Redesigning a nanobody against ribosome-binding factor A

The surface of ribosome-binding factor A considered here takes in the N-terminal tail, the helix that follows it, part of a beta sheet and the C-terminal helix. The binder is a 125-residue nanobody with three binding loops, CDR1 to CDR3. All structures and binding effects are computed predictions, and experiments might show something different.

Target sequence: MPKHAKSARLLRVEGTIQREISEILVKEVSDPRLKDVTITGIDMTPDFSIAYVYWTIYSDLASSGEKADAGLQAAKGLIKRQLARKMTTFKIPDLIFKRDTAIEYGDHIEQLIAKLNHESK

Starting nanobody: QVQLVESGGGLVQAGGSLRLSCAASGFIFSIPLMAWFRRAPGKEREFVAAIVLVRGRTYYADSVKGRFTISRDHAKNTVSLQMNSLRPEDTAVYYCAAIRIHRSPGGGYTAYVYWGQGTRVTVSA

Residues are numbered sequentially along each chain, not by an antibody scheme. Each variant is made from the current lead, the best design so far. At first this is the starting nanobody, which cannot be placed reliably on the target, so its contacts are unknown.

The first variant makes R57G and Y59L in CDR2, removing a positive charge and an aromatic ring. The changes are predicted to leave affinity about the same. Placement remains uncertain, and neither is kept.

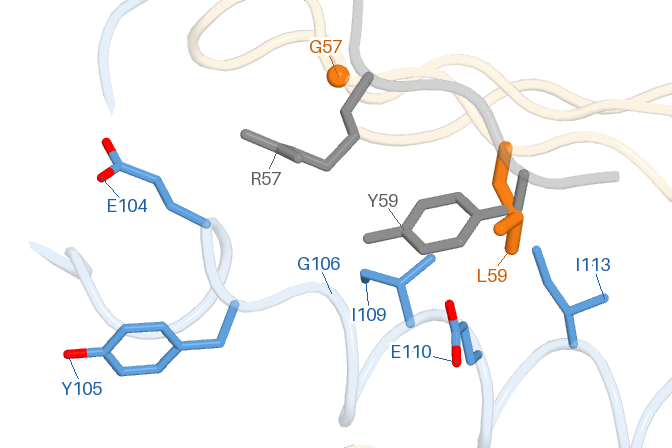
R57G and Y59L near target Glu104, Ile109 and Glu110, with old side chains gray, new ones orange and target residues blue. These views use one predicted model apiece and draw its polar contacts as dashes; some don't hold up in repeat predictions, and the text doesn't count them.

In CDR1, I28L and F29L turn two hydrophobic neighbors into leucines. Modelling suggests essentially unchanged binding, again without a clear orientation, and the lead stays.

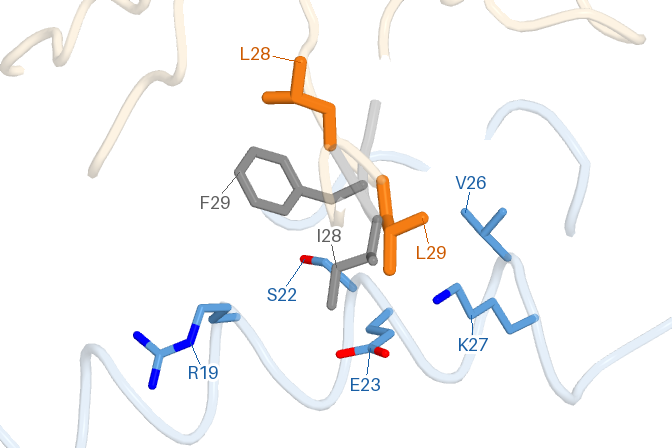
I28L and F29L near target Arg19, Glu23 and Val26.

F29L is next paired with R100F, which trades a charge in CDR3 for a ring. This variant is expected to bind about as strongly as the lead. It yields no dependable contacts and is set aside.

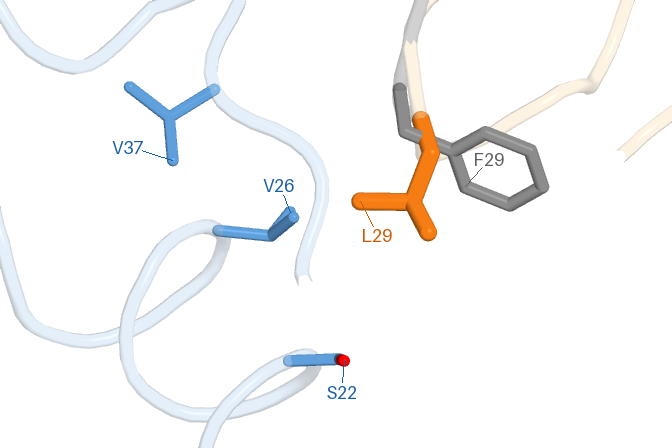
F29L near target Ser22, Val26 and Val37, with the old binder superimposed on the new pose.

S30R and L53Y put larger side chains into CDR1 and CDR2. Predicted affinity hardly moves, the binding mode stays unresolved, and both are dropped.

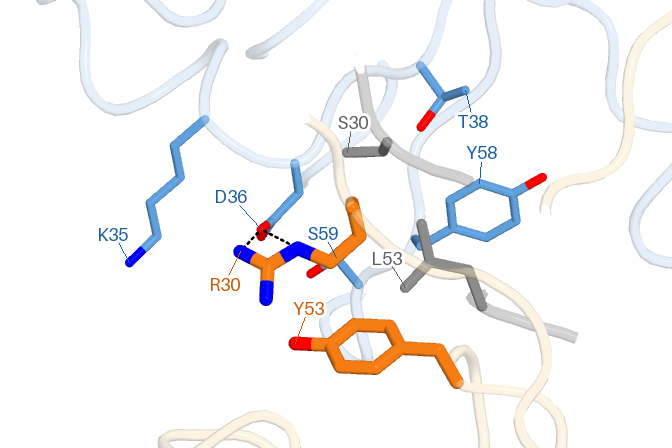
S30R and L53Y near target Asp36, Thr38 and Tyr58.

L33I and I101L shift the branching of side chains in CDR1 and CDR3. The calculation points to similar binding, with no settled interface, so the lead is retained.

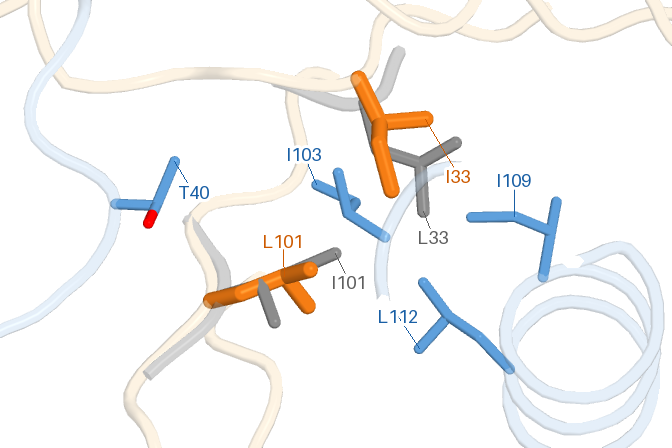
L33I and I101L near target Thr40, Ile109 and Leu112.

F29L and L33V shrink two hydrophobic residues in CDR1. In the model, this variant binds about as well as the lead. Its position is just as doubtful, and it is not kept.

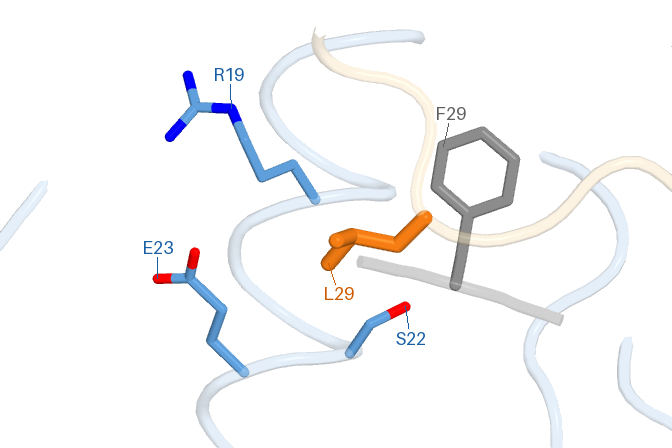
F29L near target Arg19, Ser22 and Glu23.

I28T and S30T place two small, polar threonines in CDR1. They leave computed affinity about the same and placement uncertain, so the starting sequence remains the lead.

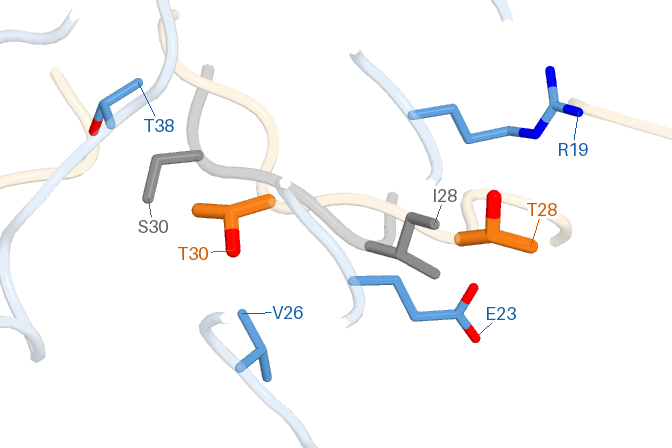
I28T and S30T near target Arg19, Glu23 and Thr38.

S30V in CDR1 and R55F in CDR2 replace a polar and a charged residue with hydrophobic ones. Modelling suggests better binding, and this variant becomes the current lead, now with a defined orientation. Its Phe55 rests against target Thr56 and Ile103, while its Val30 only grazes Gln18. A ring plausibly suits that largely nonpolar patch better than a charge does, although neither mutation is tested alone.

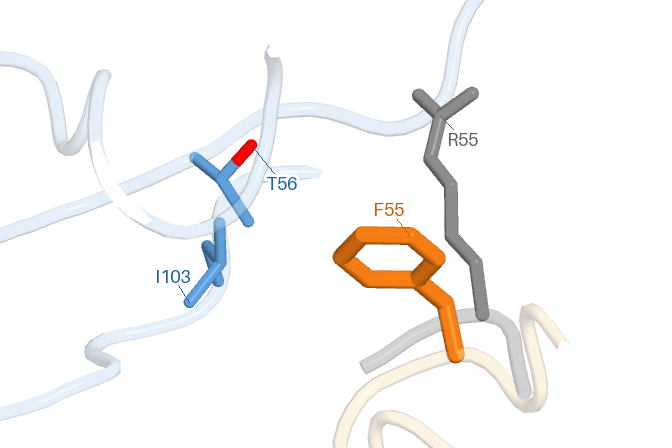
R55F near target Thr56 and Ile103, with the old binder superimposed on the new pose.

I99L and H102A alter CDR3, where Ile99 lies against target Leu116 and His102 hydrogen-bonds to target Lys6 and Asp43. The variant is predicted to bind less strongly than the lead and is discarded. It can no longer be placed reliably. Alanine cannot make histidine's side-chain bonds, and leucine may fit differently, so either change could be responsible.

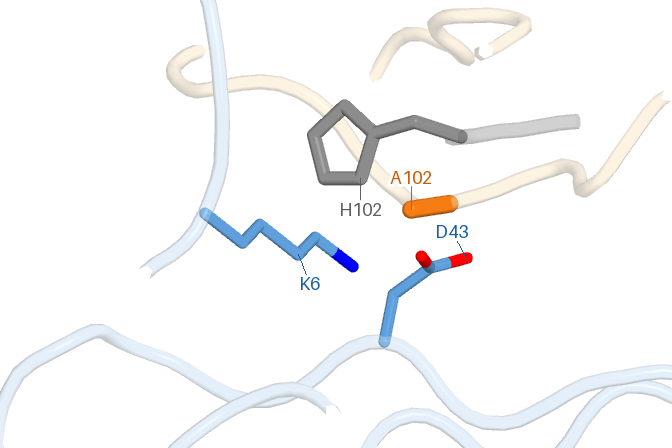
H102A near target Lys6 and Asp43, with the variant superimposed on the earlier design's pose.

I28L and Y59Q change Ile28, which touches target Arg12, and Tyr59, which covers target Gly106 and Ile109. The pair lowers predicted affinity and is rejected. The orientation again becomes uncertain, perhaps because glutamine cannot replace a broad ring against the C-terminal helix.

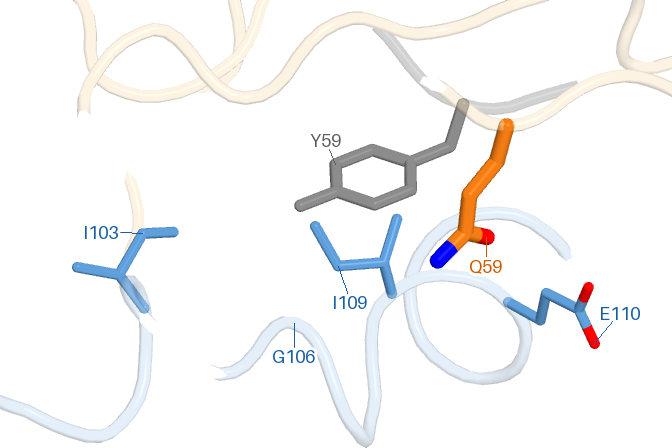
Y59Q near target Gly106, Ile109 and Glu110.

I28L is then combined with P32N, at a CDR1 proline that only brushes target Thr40. The calculation suggests far better binding, and both mutations enter the lead. Leu28 has no lasting contact, but Asn32 hydrogen-bonds to the backbone of target Thr40 and lies against Ile103. Nearby, binder Phe27 meets target Gly15, and the Phe29 backbone bonds to target Gln18. Binder His102 switches its bond from Lys6 to Glu14, while binder Arg45 loses two bonds to the target's backbone. Unlike proline, asparagine can donate hydrogen bonds and may let the loop settle, though a contribution from Leu28 cannot be excluded.

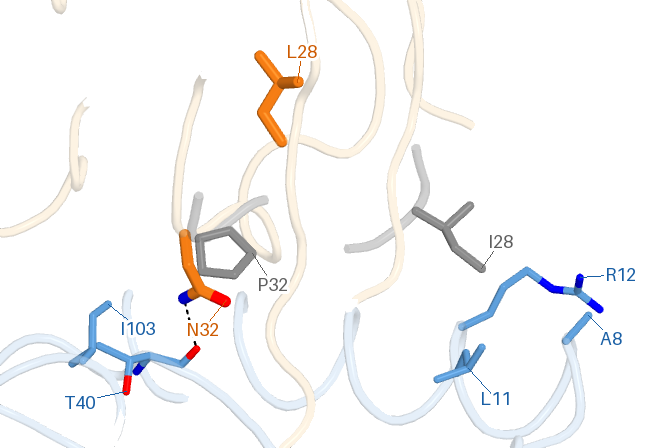
I28L and P32N near target Arg12, Thr40 and Ile103.

F29Q and S104R come next. Binder Phe29 leans on target Arg19, and the backbone of Ser104 in CDR3 bonds to target Tyr54. The variant is expected to bind about as strongly as the lead, which stays. Gln29 preserves both the Arg19 contact and the backbone bond to Gln18, suggesting that the ring is dispensable. Arg104 merely skims target Asp43 and Tyr54, and gains and losses elsewhere in CDR3 may offset one another.

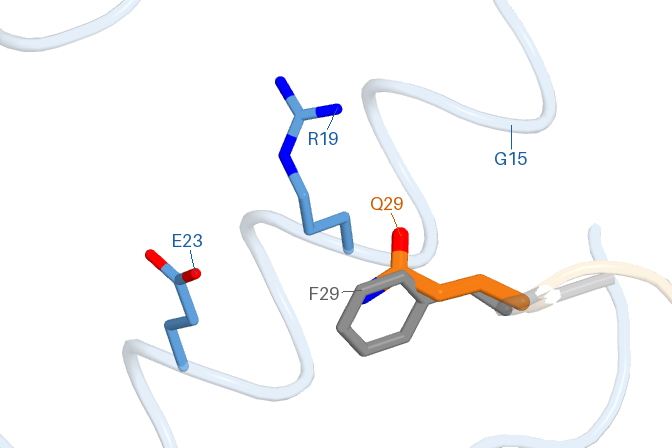
F29Q near target Gly15, Arg19 and Glu23.

H102N and G107D both fall in CDR3. His102 touches target Lys6 and Asp43 and bonds to Glu14 and the Ile42 backbone, whereas Gly107 has no stable partner. The changes greatly increase predicted affinity and are carried forward. Asn102 now meets target Pro2, while Asp107 sits against Pro2 and Lys3 and bonds to the Lys3 backbone. Binder Tyr109 gains a bond to target Gln111 and binder Phe37 reaches Ser120, although binder Arg103 gives up some contact with Thr40 and Asp100. The pair may work by securing the lysine-rich tail, which should welcome an acidic neighbor, but their separate shares are unknown.

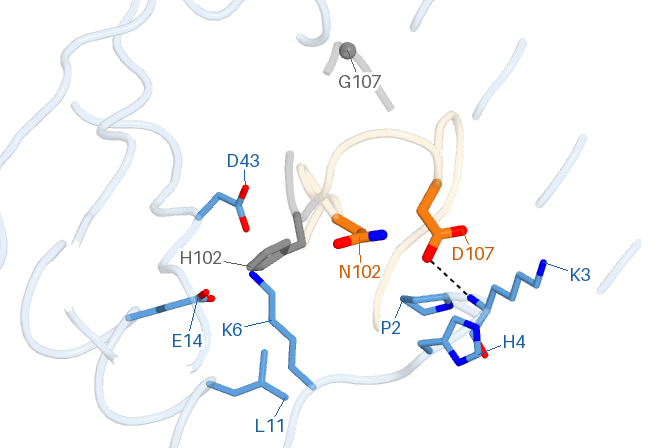
H102N and G107D near target Pro2, Lys3, Lys6 and Asp43.

R103N and T110W alter the same loop. Arg103 forms a salt bridge with target Asp100, bonds to the Thr40 backbone and lies along Gly41 and Tyr54. Thr110 nestles among target Met1, Pro2 and Lys115. Modelling suggests far poorer binding, and the lead stands. Asn103 keeps the Tyr54 contact and hydrogen-bonds to Asp100, while Trp110 retains only Pro2. Framework contacts with the target's C-terminus also shift, and several are lost. Asparagine probably lacks the reach and charge for this site, and tryptophan may be too bulky for its own.

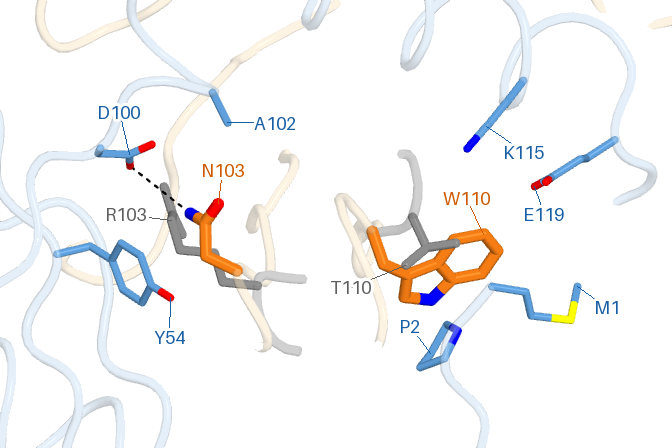
R103N and T110W near target Pro2, Tyr54, Asp100 and Lys115.

V30T and Y59R change Val30, in light contact with target Gly15 and Gln18, and Tyr59, now spread over target Ile109, Glu110 and Ile113. The variant is predicted to bind far less strongly than the lead and is dropped. Thr30 sits much as valine did. Arg59 forms a salt bridge with Glu110 but leaves both isoleucines, and binder Asn32, Phe37 and Glu44 also lose contacts. The likely lesson is that a new charge pair need not repay lost hydrophobic packing, though V30T may share the blame.

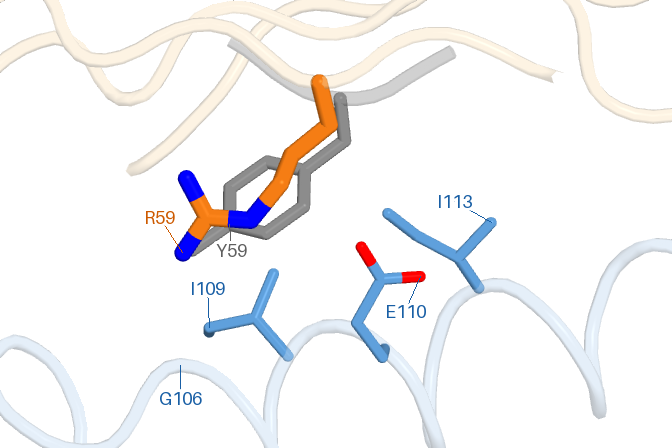
Y59R near target Ile109, Glu110 and Ile113.

The best design overall carries I28L, S30V, P32N, R55F, H102N and G107D. It has a confidently modelled interface and is predicted to bind far better than the start.

Final nanobody: QVQLVESGGGLVQAGGSLRLSCAASGFLFVINLMAWFRRAPGKEREFVAAIVLVFGRTYYADSVKGRFTISRDHAKNTVSLQMNSLRPEDTAVYYCAAIRINRSPGDGYTAYVYWGQGTRVTVSA

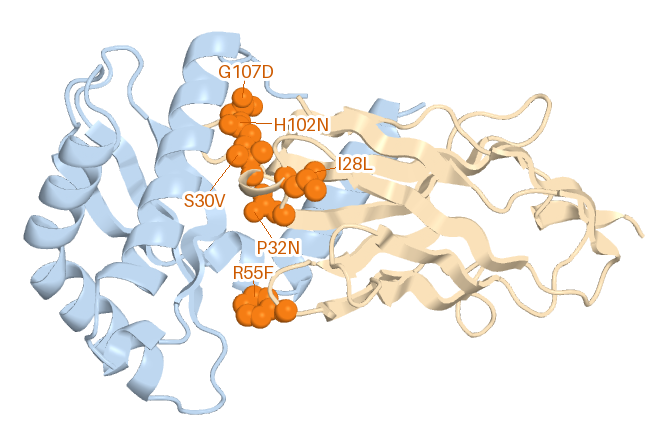
The final complex, with the target pale blue, the binder pale orange and side chains that differ from the start as orange spheres.

For this target, the predictions favor hydrophobic coverage of the C-terminal helix and adjoining sheet. Aromatic residues at binder positions 55 and 59 cover target Thr56, Ile103, Ile109 and Ile113, while binder Phe37, Phe47, Ile99 and Ile101 continue along the helix. They also favor compact polar residues: Asn32 at the backbone of target Thr40, and Asn102 with Asp107 at the N-terminal tail. Long, positive side chains suit binder positions 100 and 103, which pair with target Glu14 and Asp100. Position 29 appears more tolerant.

Because the mutations come in pairs, the cautions are inferences. The predictions argue against replacing binder Tyr59 with a flexible polar residue, shortening Arg103 while enlarging Thr110, or stripping the polar group from position 102 while reshaping Ile99.